# Fitting a helical minibinder to anhydro-N-acetylmuramic acid kinase

This site on anhydro-N-acetylmuramic acid kinase from Eubacteriales poses a problem of mixed chemistry. Aromatic and aliphatic side chains lie among charged groups on helices, strands and loops, so a binder has to cover greasy surface while leaving polar atoms with either water or a partner.

Target sequence: MTKRLLIREITPDDVDALYRIYGDERVTRYIPGLQKDPEEERRLTKAYIESAYAFYGFGLWVVLERSTGRLIGRVGLTPRQMGDCCVLELGYVIDAGCWRQGYAAEACEAAIRYAREELDCGELNAFIRVGNTASIALAEKLGFRYFDRWEQDGFQFVWYVKDLCDTLYNME

Starting binder, 81 residues long: GKTAEEILEEETKKMEENMKKFLKLKEEVIERFKKENGDDEEELKKLEAGIGRYEIIYKPWPYKKDFVLRLIEKELEDEKQ

The two are predicted to dock like this:
Amino acid sequence: MTKRLLIREITPDDVDALYRIYGDERVTRYIPGLQKDPEEERRLTKAYIESAYAFYGFGLWVVLERSTGRLIGRVGLTPRQMGDCCVLELGYVIDAGCWRQGYAAEACEAAIRYAREELDCGELNAFIRVGNTASIALAEKLGFRYFDRWEQDGFQFVWYVKDLCDTLYNME
Amino acid sequence: GKTAEEILEEETKKMEENMKKFLKLKEEVIERFKKENGDDEEELKKLEAGIGRYEIIYKPWPYKKDFVLRLIEKELEDEKQ
């Protein structure tokens, strides 16, 4: 998948490893946590596998470090309802112990390549909780540009968009 | 055989059935949380956000439909080999 990473679909057996990652408050400060009961999370994961992957052929994948086989995060593409339309959202999480090693950027670049090359997707979206400066900086590094603010379920987000079109116009 | 659009219609019906199963599971997870932890609205919002990670949005996503049709057509072409 990438130089250091294997990116694949989640299986129910991966769920226990996620609790190590999402158990760190630094990870869940700006993103939703897992269910308290791992069996509930496994049931939700199985439902996700049977519907999202089966229907779309893509989704929120797991990220493994190739050298160790260790699950270190998630990255993927998720349809998101925006009023009467739907957009494709890029999302990720990386184990806090693995931060500052370029893993998030590497994983996101792979998902962006997939969206551009396999899906012929013209744009990607990122919805980032206000205050999550690390994710905002990563989005900007990846070529996303600020588009607007977005409120959902009482939470405030900054909405970033990346244009994936290979057809170039002189935008200058 | 079946056309790509007939296959897509069948897969869409499966997705709708799976969505119903997911909504039932979501209801069960929420009810179990309330039974064990009460009606704390802030915690319930966090629980629902976590469930949302797995929620499927199949309509209306036009380029999603076109993408699925292309995959089915490719599979049909490959089966002729």

All structures here are computer models, and every effect on binding is predicted from them rather than measured. Each round mutates the baseline, meaning the best design so far, and is compared with it.

## 1. Pro60Met

Pro60Met is predicted to diminish binding, so the starting design remains the baseline. In the binder's second helix, Pro60 has no consistent target contact, and the methionine variant cannot be placed reliably. The longer chain may fit poorly or the backbone may need proline's constraint, but the contacts do not say.

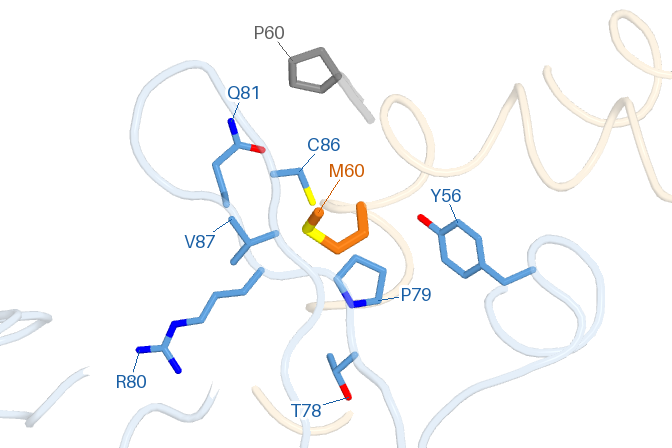
Pro60Met laid onto the earlier design's pose, with the old side chain gray, the new one orange and target residues, including Pro79, Arg80 and Gln81, blue. These views use one predicted model apiece and draw its polar contacts as dashes; the text follows the consensus of the predictions, so the two can differ.

## 2. Asn37Glu + Tyr54Trp

Together, Asn37Glu + Tyr54Trp are predicted to diminish binding, and both are dropped. Binder Asn37, in the first helix, hydrogen-bonds to target Lys36. Binder Tyr54, in the second, hydrogen-bonds to target Glu41 and rests against Glu41, Leu44 and Tyr48. The variant's placement is uncertain. Losing the tyrosine hydroxyl is a plausible cost, though neither mutation is tested alone.

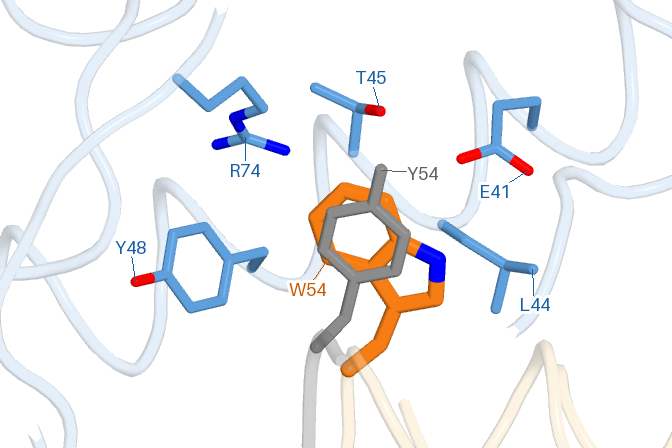
Tyr54Trp with target Glu41, Leu44 and Tyr48.

## 3. Arg53Met

Arg53Met is also predicted to diminish binding and is set aside. From the binder's second helix, arginine forms a salt bridge with target Glu41, hydrogen-bonds to the backbone of Pro32 and Gly33, and lies against Leu60. Methionine cannot reproduce those polar bonds and presumably offers too little in exchange here, although no dependable model shows where it sits.

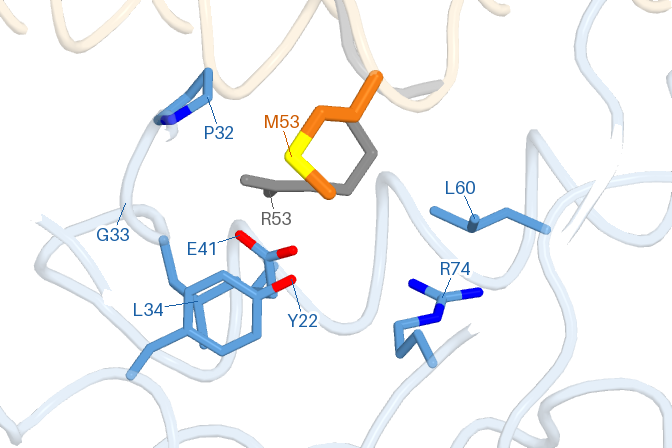
Arg53Met with target Pro32, Gly33, Glu41 and Leu60.

## 4. Val29Ile

Val29Ile is predicted to boost binding and enters the baseline. Valine, in the binder's first helix, meets target Glu40, whereas isoleucine also reaches Leu44. The extra carbon probably buries more nonpolar surface, enough to outweigh the loss of the hydrogen bond between binder Asn37 and target Lys36.

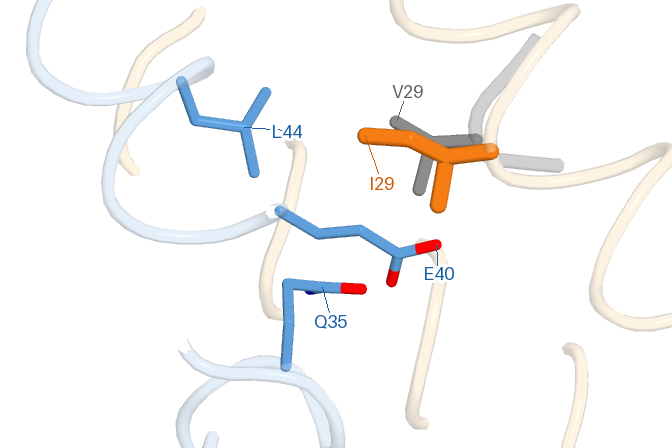
Val29Ile with target Gln35, Glu40 and Leu44.

## 5. Arg32His

Predicted binding is essentially unchanged by Arg32His, so arginine stays. On the binder's first helix, it forms a salt bridge with target Glu40 but also sits near the positive Arg43. Histidine makes a hydrogen bond to Glu40 instead, and binder Lys64 gains contact with target Tyr56. Weaker attraction and reduced repulsion may roughly cancel.

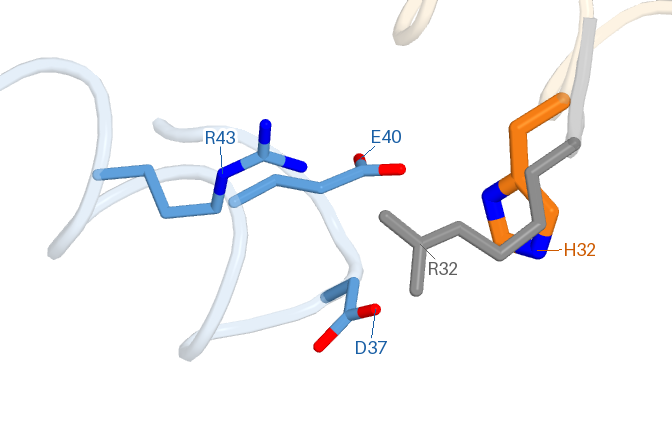
Arg32His with target Asp37, Glu40 and Arg43.

## 6. Gly50Leu

Gly50Leu is predicted to diminish binding sharply and is discarded. The glycine, in the binder's second helix, only grazes target loop residues Pro32, Gly33 and Gln35, and the variant finds no convincing arrangement on the target. Sparse contact need not mean spare room: the missing side chain may be what lets the helix approach the loop.

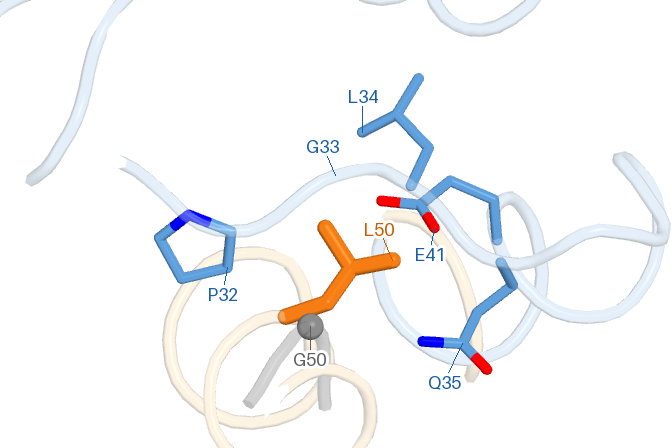
Gly50Leu laid onto the earlier design's pose, with target Pro32, Gly33 and Gln35.

## 7. Leu47Ile

The baseline takes up Leu47Ile, which is predicted to boost binding. Both residues at this second-helix position make a backbone hydrogen bond to target Gln35, so the direct contact does not explain the gain. Binder Arg53 newly rests against target Pro32, suggesting that branching closer to the backbone subtly adjusts the helix's fit.

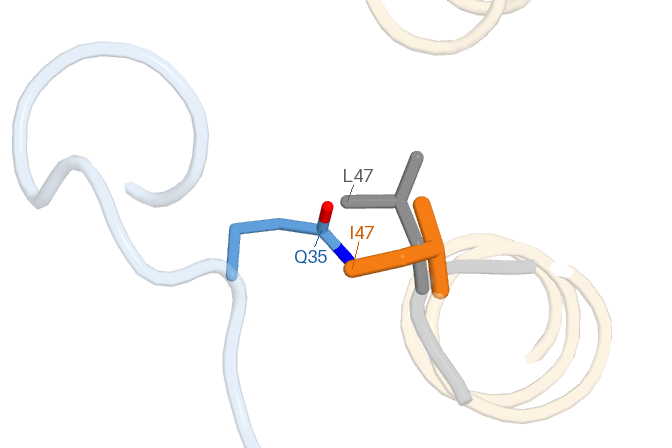
Leu47Ile with target Gln35.

## 8. Leu25Gln

Leu25Gln is predicted to diminish binding greatly, and leucine is retained. From the binder's first helix, leucine sits against target Arg43 and Leu44, while glutamine merely brushes them and Ala47. Binder Asn18 also loses its hydrogen bond to the target Glu50 backbone, and binder Arg53 its packing against target Pro32. A polar amide seems a poor cover for this hydrocarbon surface.

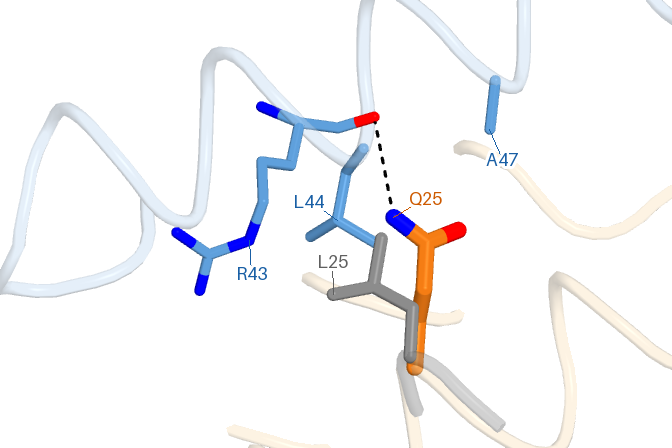
Leu25Gln with target Arg43, Leu44 and Ala47.

## 9. Leu25Lys + Arg32Lys + Val68Ile

The combination Leu25Lys + Arg32Lys + Val68Ile is predicted to diminish binding severely, leaving the baseline as it is. Beforehand, binder Leu25 covers target Arg43 and Leu44, binder Arg32 pairs with target Asp37 and Glu40, and binder Val68 skims target Phe55. The variant has no trustworthy placement. Trading leucine for a positive charge beside target Arg43 is a likely cause, given round 8, but the mutations are not separated.

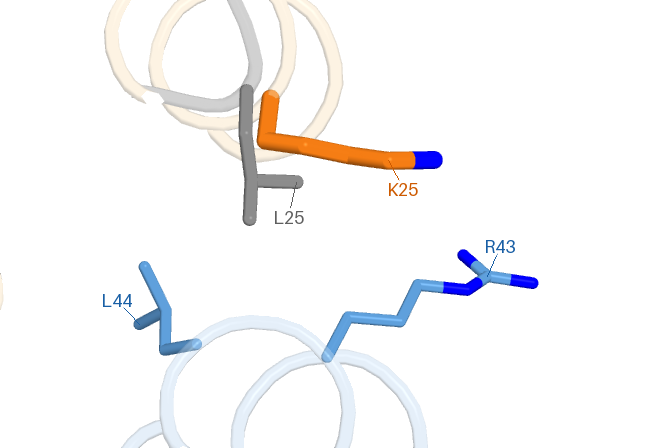
Leu25Lys with target Arg43 and Leu44.

## 10. Asn18Ala

With Asn18Ala, predicted binding holds about level, and the mutation is not kept. Asparagine in the binder's first helix hydrogen-bonds to the backbone of target Glu50, while alanine makes only faint contact with Ser51. That bond may add little because water can satisfy the same groups.

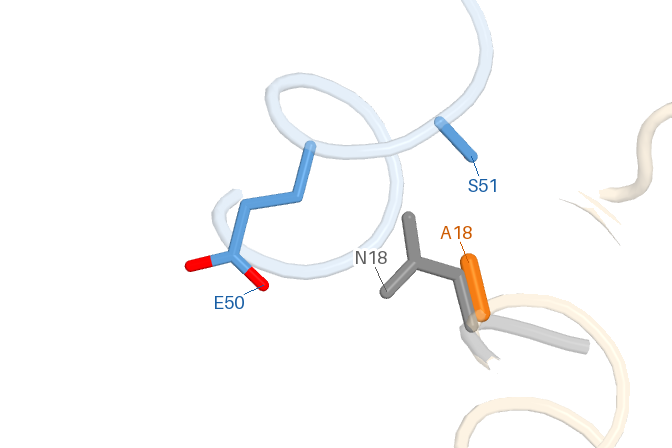
Asn18Ala with target Glu50 and Ser51.

## 11. Arg53Val + Trp61Ala + Tyr63Phe

Arg53Val + Trp61Ala + Tyr63Phe is predicted to boost binding, and all three second-helix mutations carry forward. Valine keeps contact with target Pro32 but gives up arginine's polar bonds and its packing against Tyr22 and Leu60. Alanine loses tryptophan's contacts with target Tyr56, Pro79 and Leu88. Phenylalanine settles against target Cys86, which tyrosine scarcely reached.

The binder also shifts. Its Asn18 gains a hydrogen bond to target Ser51, its Ile56 leaves that serine, and its Ile57 moves from target Pro79 to Tyr48 and Ser51. Removing bulk may allow a better overall seating, though no single mutation can be credited.

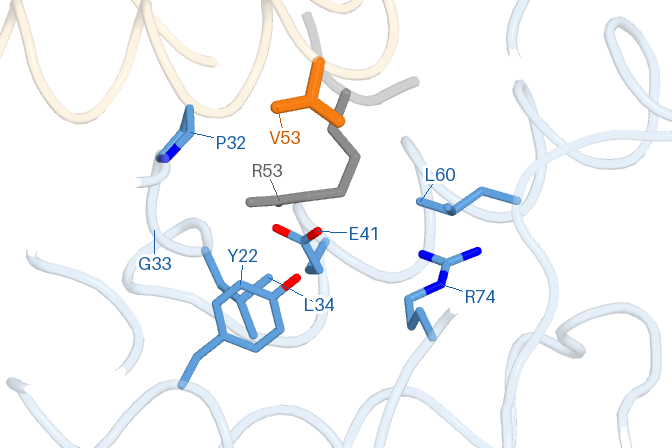
Arg53Val with target Tyr22, Pro32, Glu41 and Leu60.

## 12. Ile47Leu

The reversion Ile47Leu is predicted to diminish binding, so isoleucine remains. Leucine preserves the backbone hydrogen bond to target Gln35 but no longer packs against it. The binder moves, and among several changes its Met15 loses contact with target Ser51 and its Ile57 with target Tyr48. As in round 7, isoleucine's shape appears to influence contacts beyond its own.

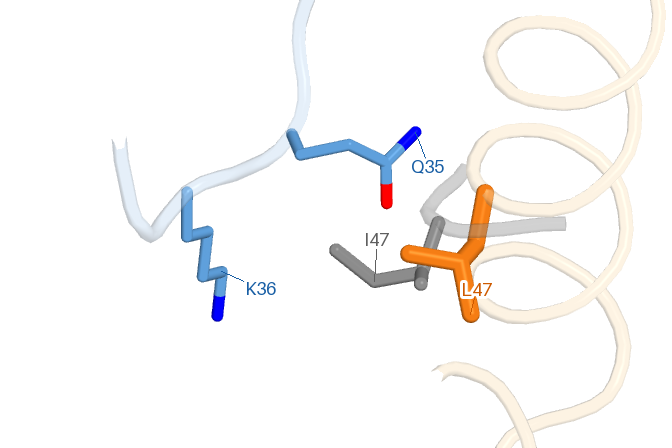
Ile47Leu with target Gln35 and Lys36.

## 13. Glu11Arg + Phe63Tyr

Glu11Arg + Phe63Tyr is predicted to boost binding and becomes the baseline. In the binder's first helix, arginine keeps glutamate's packing against target Phe55 and adds a hydrogen bond to its backbone. The restored tyrosine keeps contact with target Cys86, reaches Cys85 and hydrogen-bonds to the backbone of Cys86 and Val87. Both add polar bonds without sacrificing packing, so either could contribute.

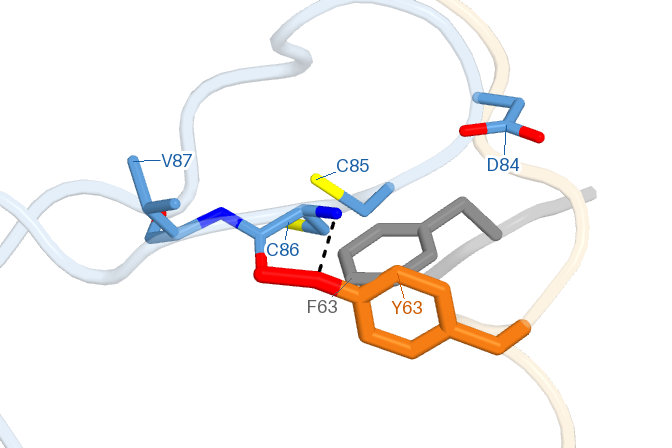
Phe63Tyr with target Cys85, Cys86 and Val87.

## 14. Val53Ile + Lys64Phe

Val53Ile + Lys64Phe is predicted to boost binding further, and both are kept. Binder residue 53 contacts target Pro32 either way. At binder position 64, lysine lies against target Phe55, whereas phenylalanine nestles among Tyr56, Pro79, Cys86 and Leu88. Binder Met15 and Ile57 also gain contacts with target Tyr56. An aromatic ring suits that nonpolar cluster, but its share of the gain is not isolated.

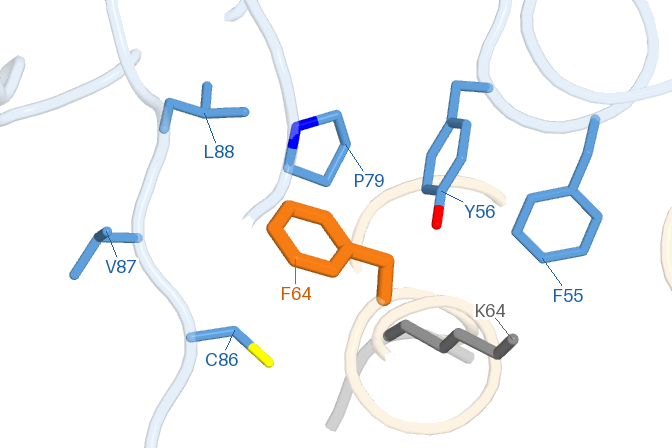
Lys64Phe with target Phe55, Tyr56, Pro79, Cys86 and Leu88.

## 15. Ala61Leu + Phe64Pro

Ala61Leu + Phe64Pro is predicted to diminish binding and is not adopted. Binder Ala61 by now touches target Phe55 and makes a backbone hydrogen bond to Tyr56, while leucine makes one to Gln81 instead. Of phenylalanine's target partners, proline retains only Cys86. It probably leaves the cluster poorly covered and, lacking a backbone NH, may also disturb the helix.

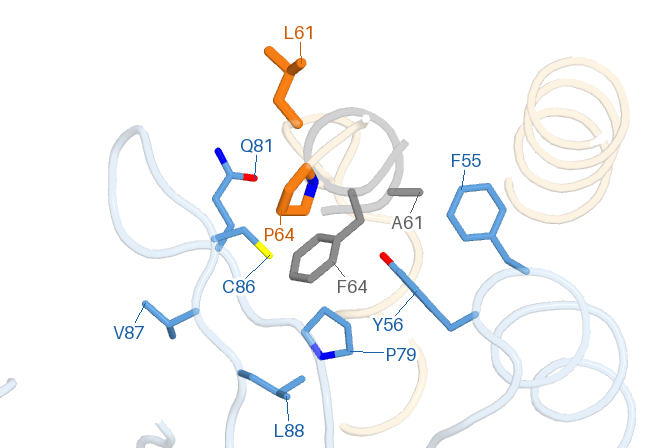
Ala61Leu + Phe64Pro with target Phe55, Tyr56, Gln81 and Cys86.

## 16. Phe64Met + Phe67Leu

Replacing two rings through Phe64Met + Phe67Leu is predicted to diminish binding, so both phenylalanines stay. Methionine reaches the same target residues as binder Phe64. Farther along the second helix, Phe67 rests against target Phe58 and Leu119, while leucine hardly reaches Leu119. Contacts elsewhere are both gained and lost. Broad, rigid rings may fill these surfaces better, though the cost cannot be assigned to one position.

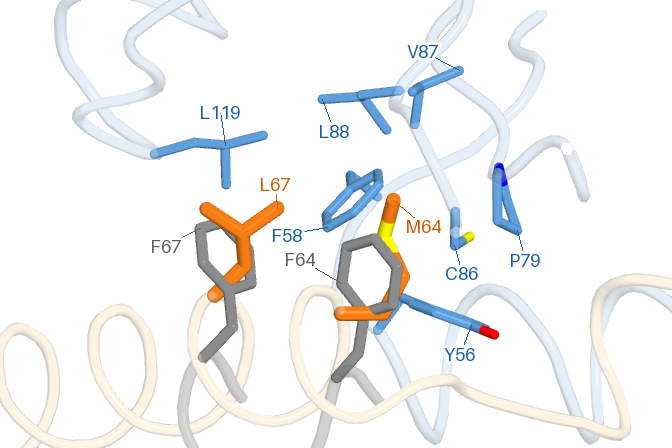
Phe64Met + Phe67Leu with target Tyr56, Phe58, Leu88 and Leu119.

## 17. Ala49Ser + Pro60Ala

Ala49Ser + Pro60Ala makes little difference to predicted binding, and the baseline stands. Serine loosens the contact of binder residue 49 with target Pro32. Binder Pro60 now lies against target Pro79 and Arg80, as does its alanine replacement. Taken with round 1, this suggests that compactness matters more than the proline ring, although the surrounding sequence has changed.

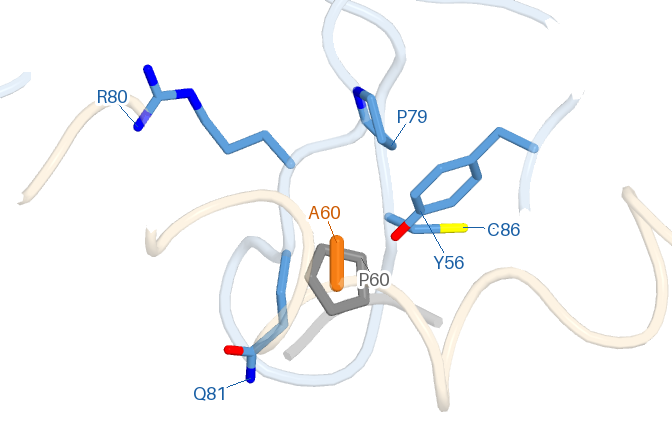
Pro60Ala with target Pro79, Arg80 and Gln81.

## 18. Arg32Lys

Arg32Lys leaves predicted binding about the same, and arginine is retained. Both side chains form salt bridges with target Asp37 and Glu40, so either positive group seems to serve. This also makes Arg32Lys a less likely cause of the loss in round 9.

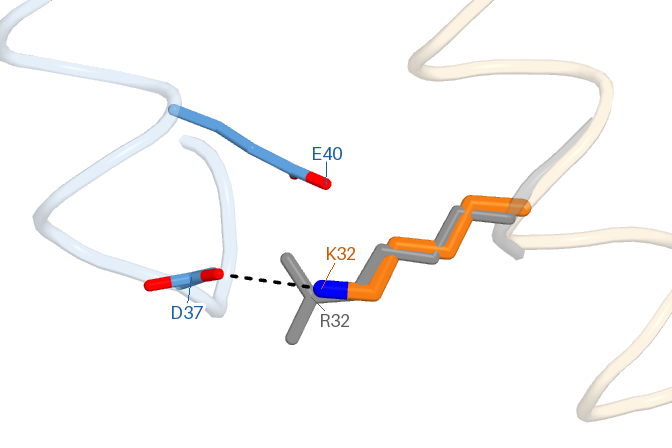
Arg32Lys with target Asp37 and Glu40.

## The resulting design

The best design overall is that of round 14. Relative to the start it carries Glu11Arg + Val29Ile + Leu47Ile + Arg53Ile + Trp61Ala + Lys64Phe, which together are predicted to boost binding greatly, and its interface is modelled with confidence.

Final sequence: GKTAEEILEERTKKMEENMKKFLKLKEEIIERFKKENGDDEEELKKIEAGIGIYEIIYKPAPYFKDFVLRLIEKELEDEKQ

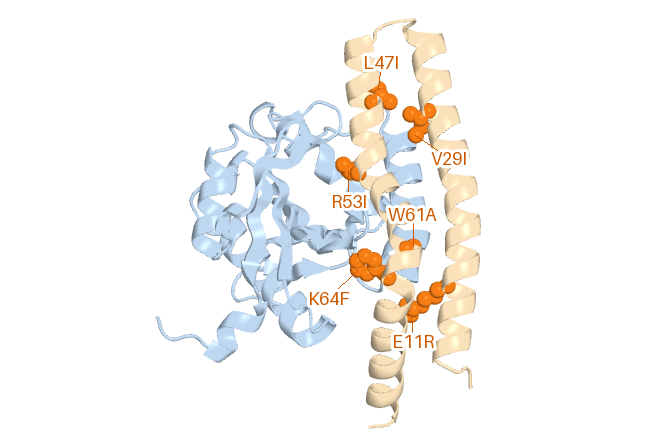
The whole final complex, with the target pale blue, the binder pale orange and side chains that differ from the start as orange spheres.

## What this target wants from a binder

The predictions favor nonpolar cover for two regions. Around target Leu44, it comes from binder Phe22, Leu25, Ile29, Ile51 and Tyr54, the last also hydrogen-bonding to target Glu41. Single mutations support leucine at binder position 25 and isoleucine at 29. In the other region, paired mutations point to aromatic rings: binder Phe64 against target Tyr56, Pro79, Cys86 and Leu88, and binder Phe67 against target Phe58 and Leu119.

Beside the target loop from Pro32 to Gln35, the favored binder has isoleucine at 47 and glycine at 50. Valine or isoleucine at 53 and compact residues at 60 and 61 also fit, on evidence mostly from combined mutations.

Polar contacts complete the modelled interface, with binder Arg11 bonding to the backbone of target Ala54 and Phe55, and binder Tyr63 to target Gln81 in the final model. Binder positions 18 and 32 tolerate the substitutions tried singly.

The predictions argue most strongly against a polar or charged residue at binder position 25 and a bulky one at 50. They also disfavor leucine at 47, methionine at 53 or 60, and the tested combinations that remove the binder's Tyr54, Phe64 or Phe67.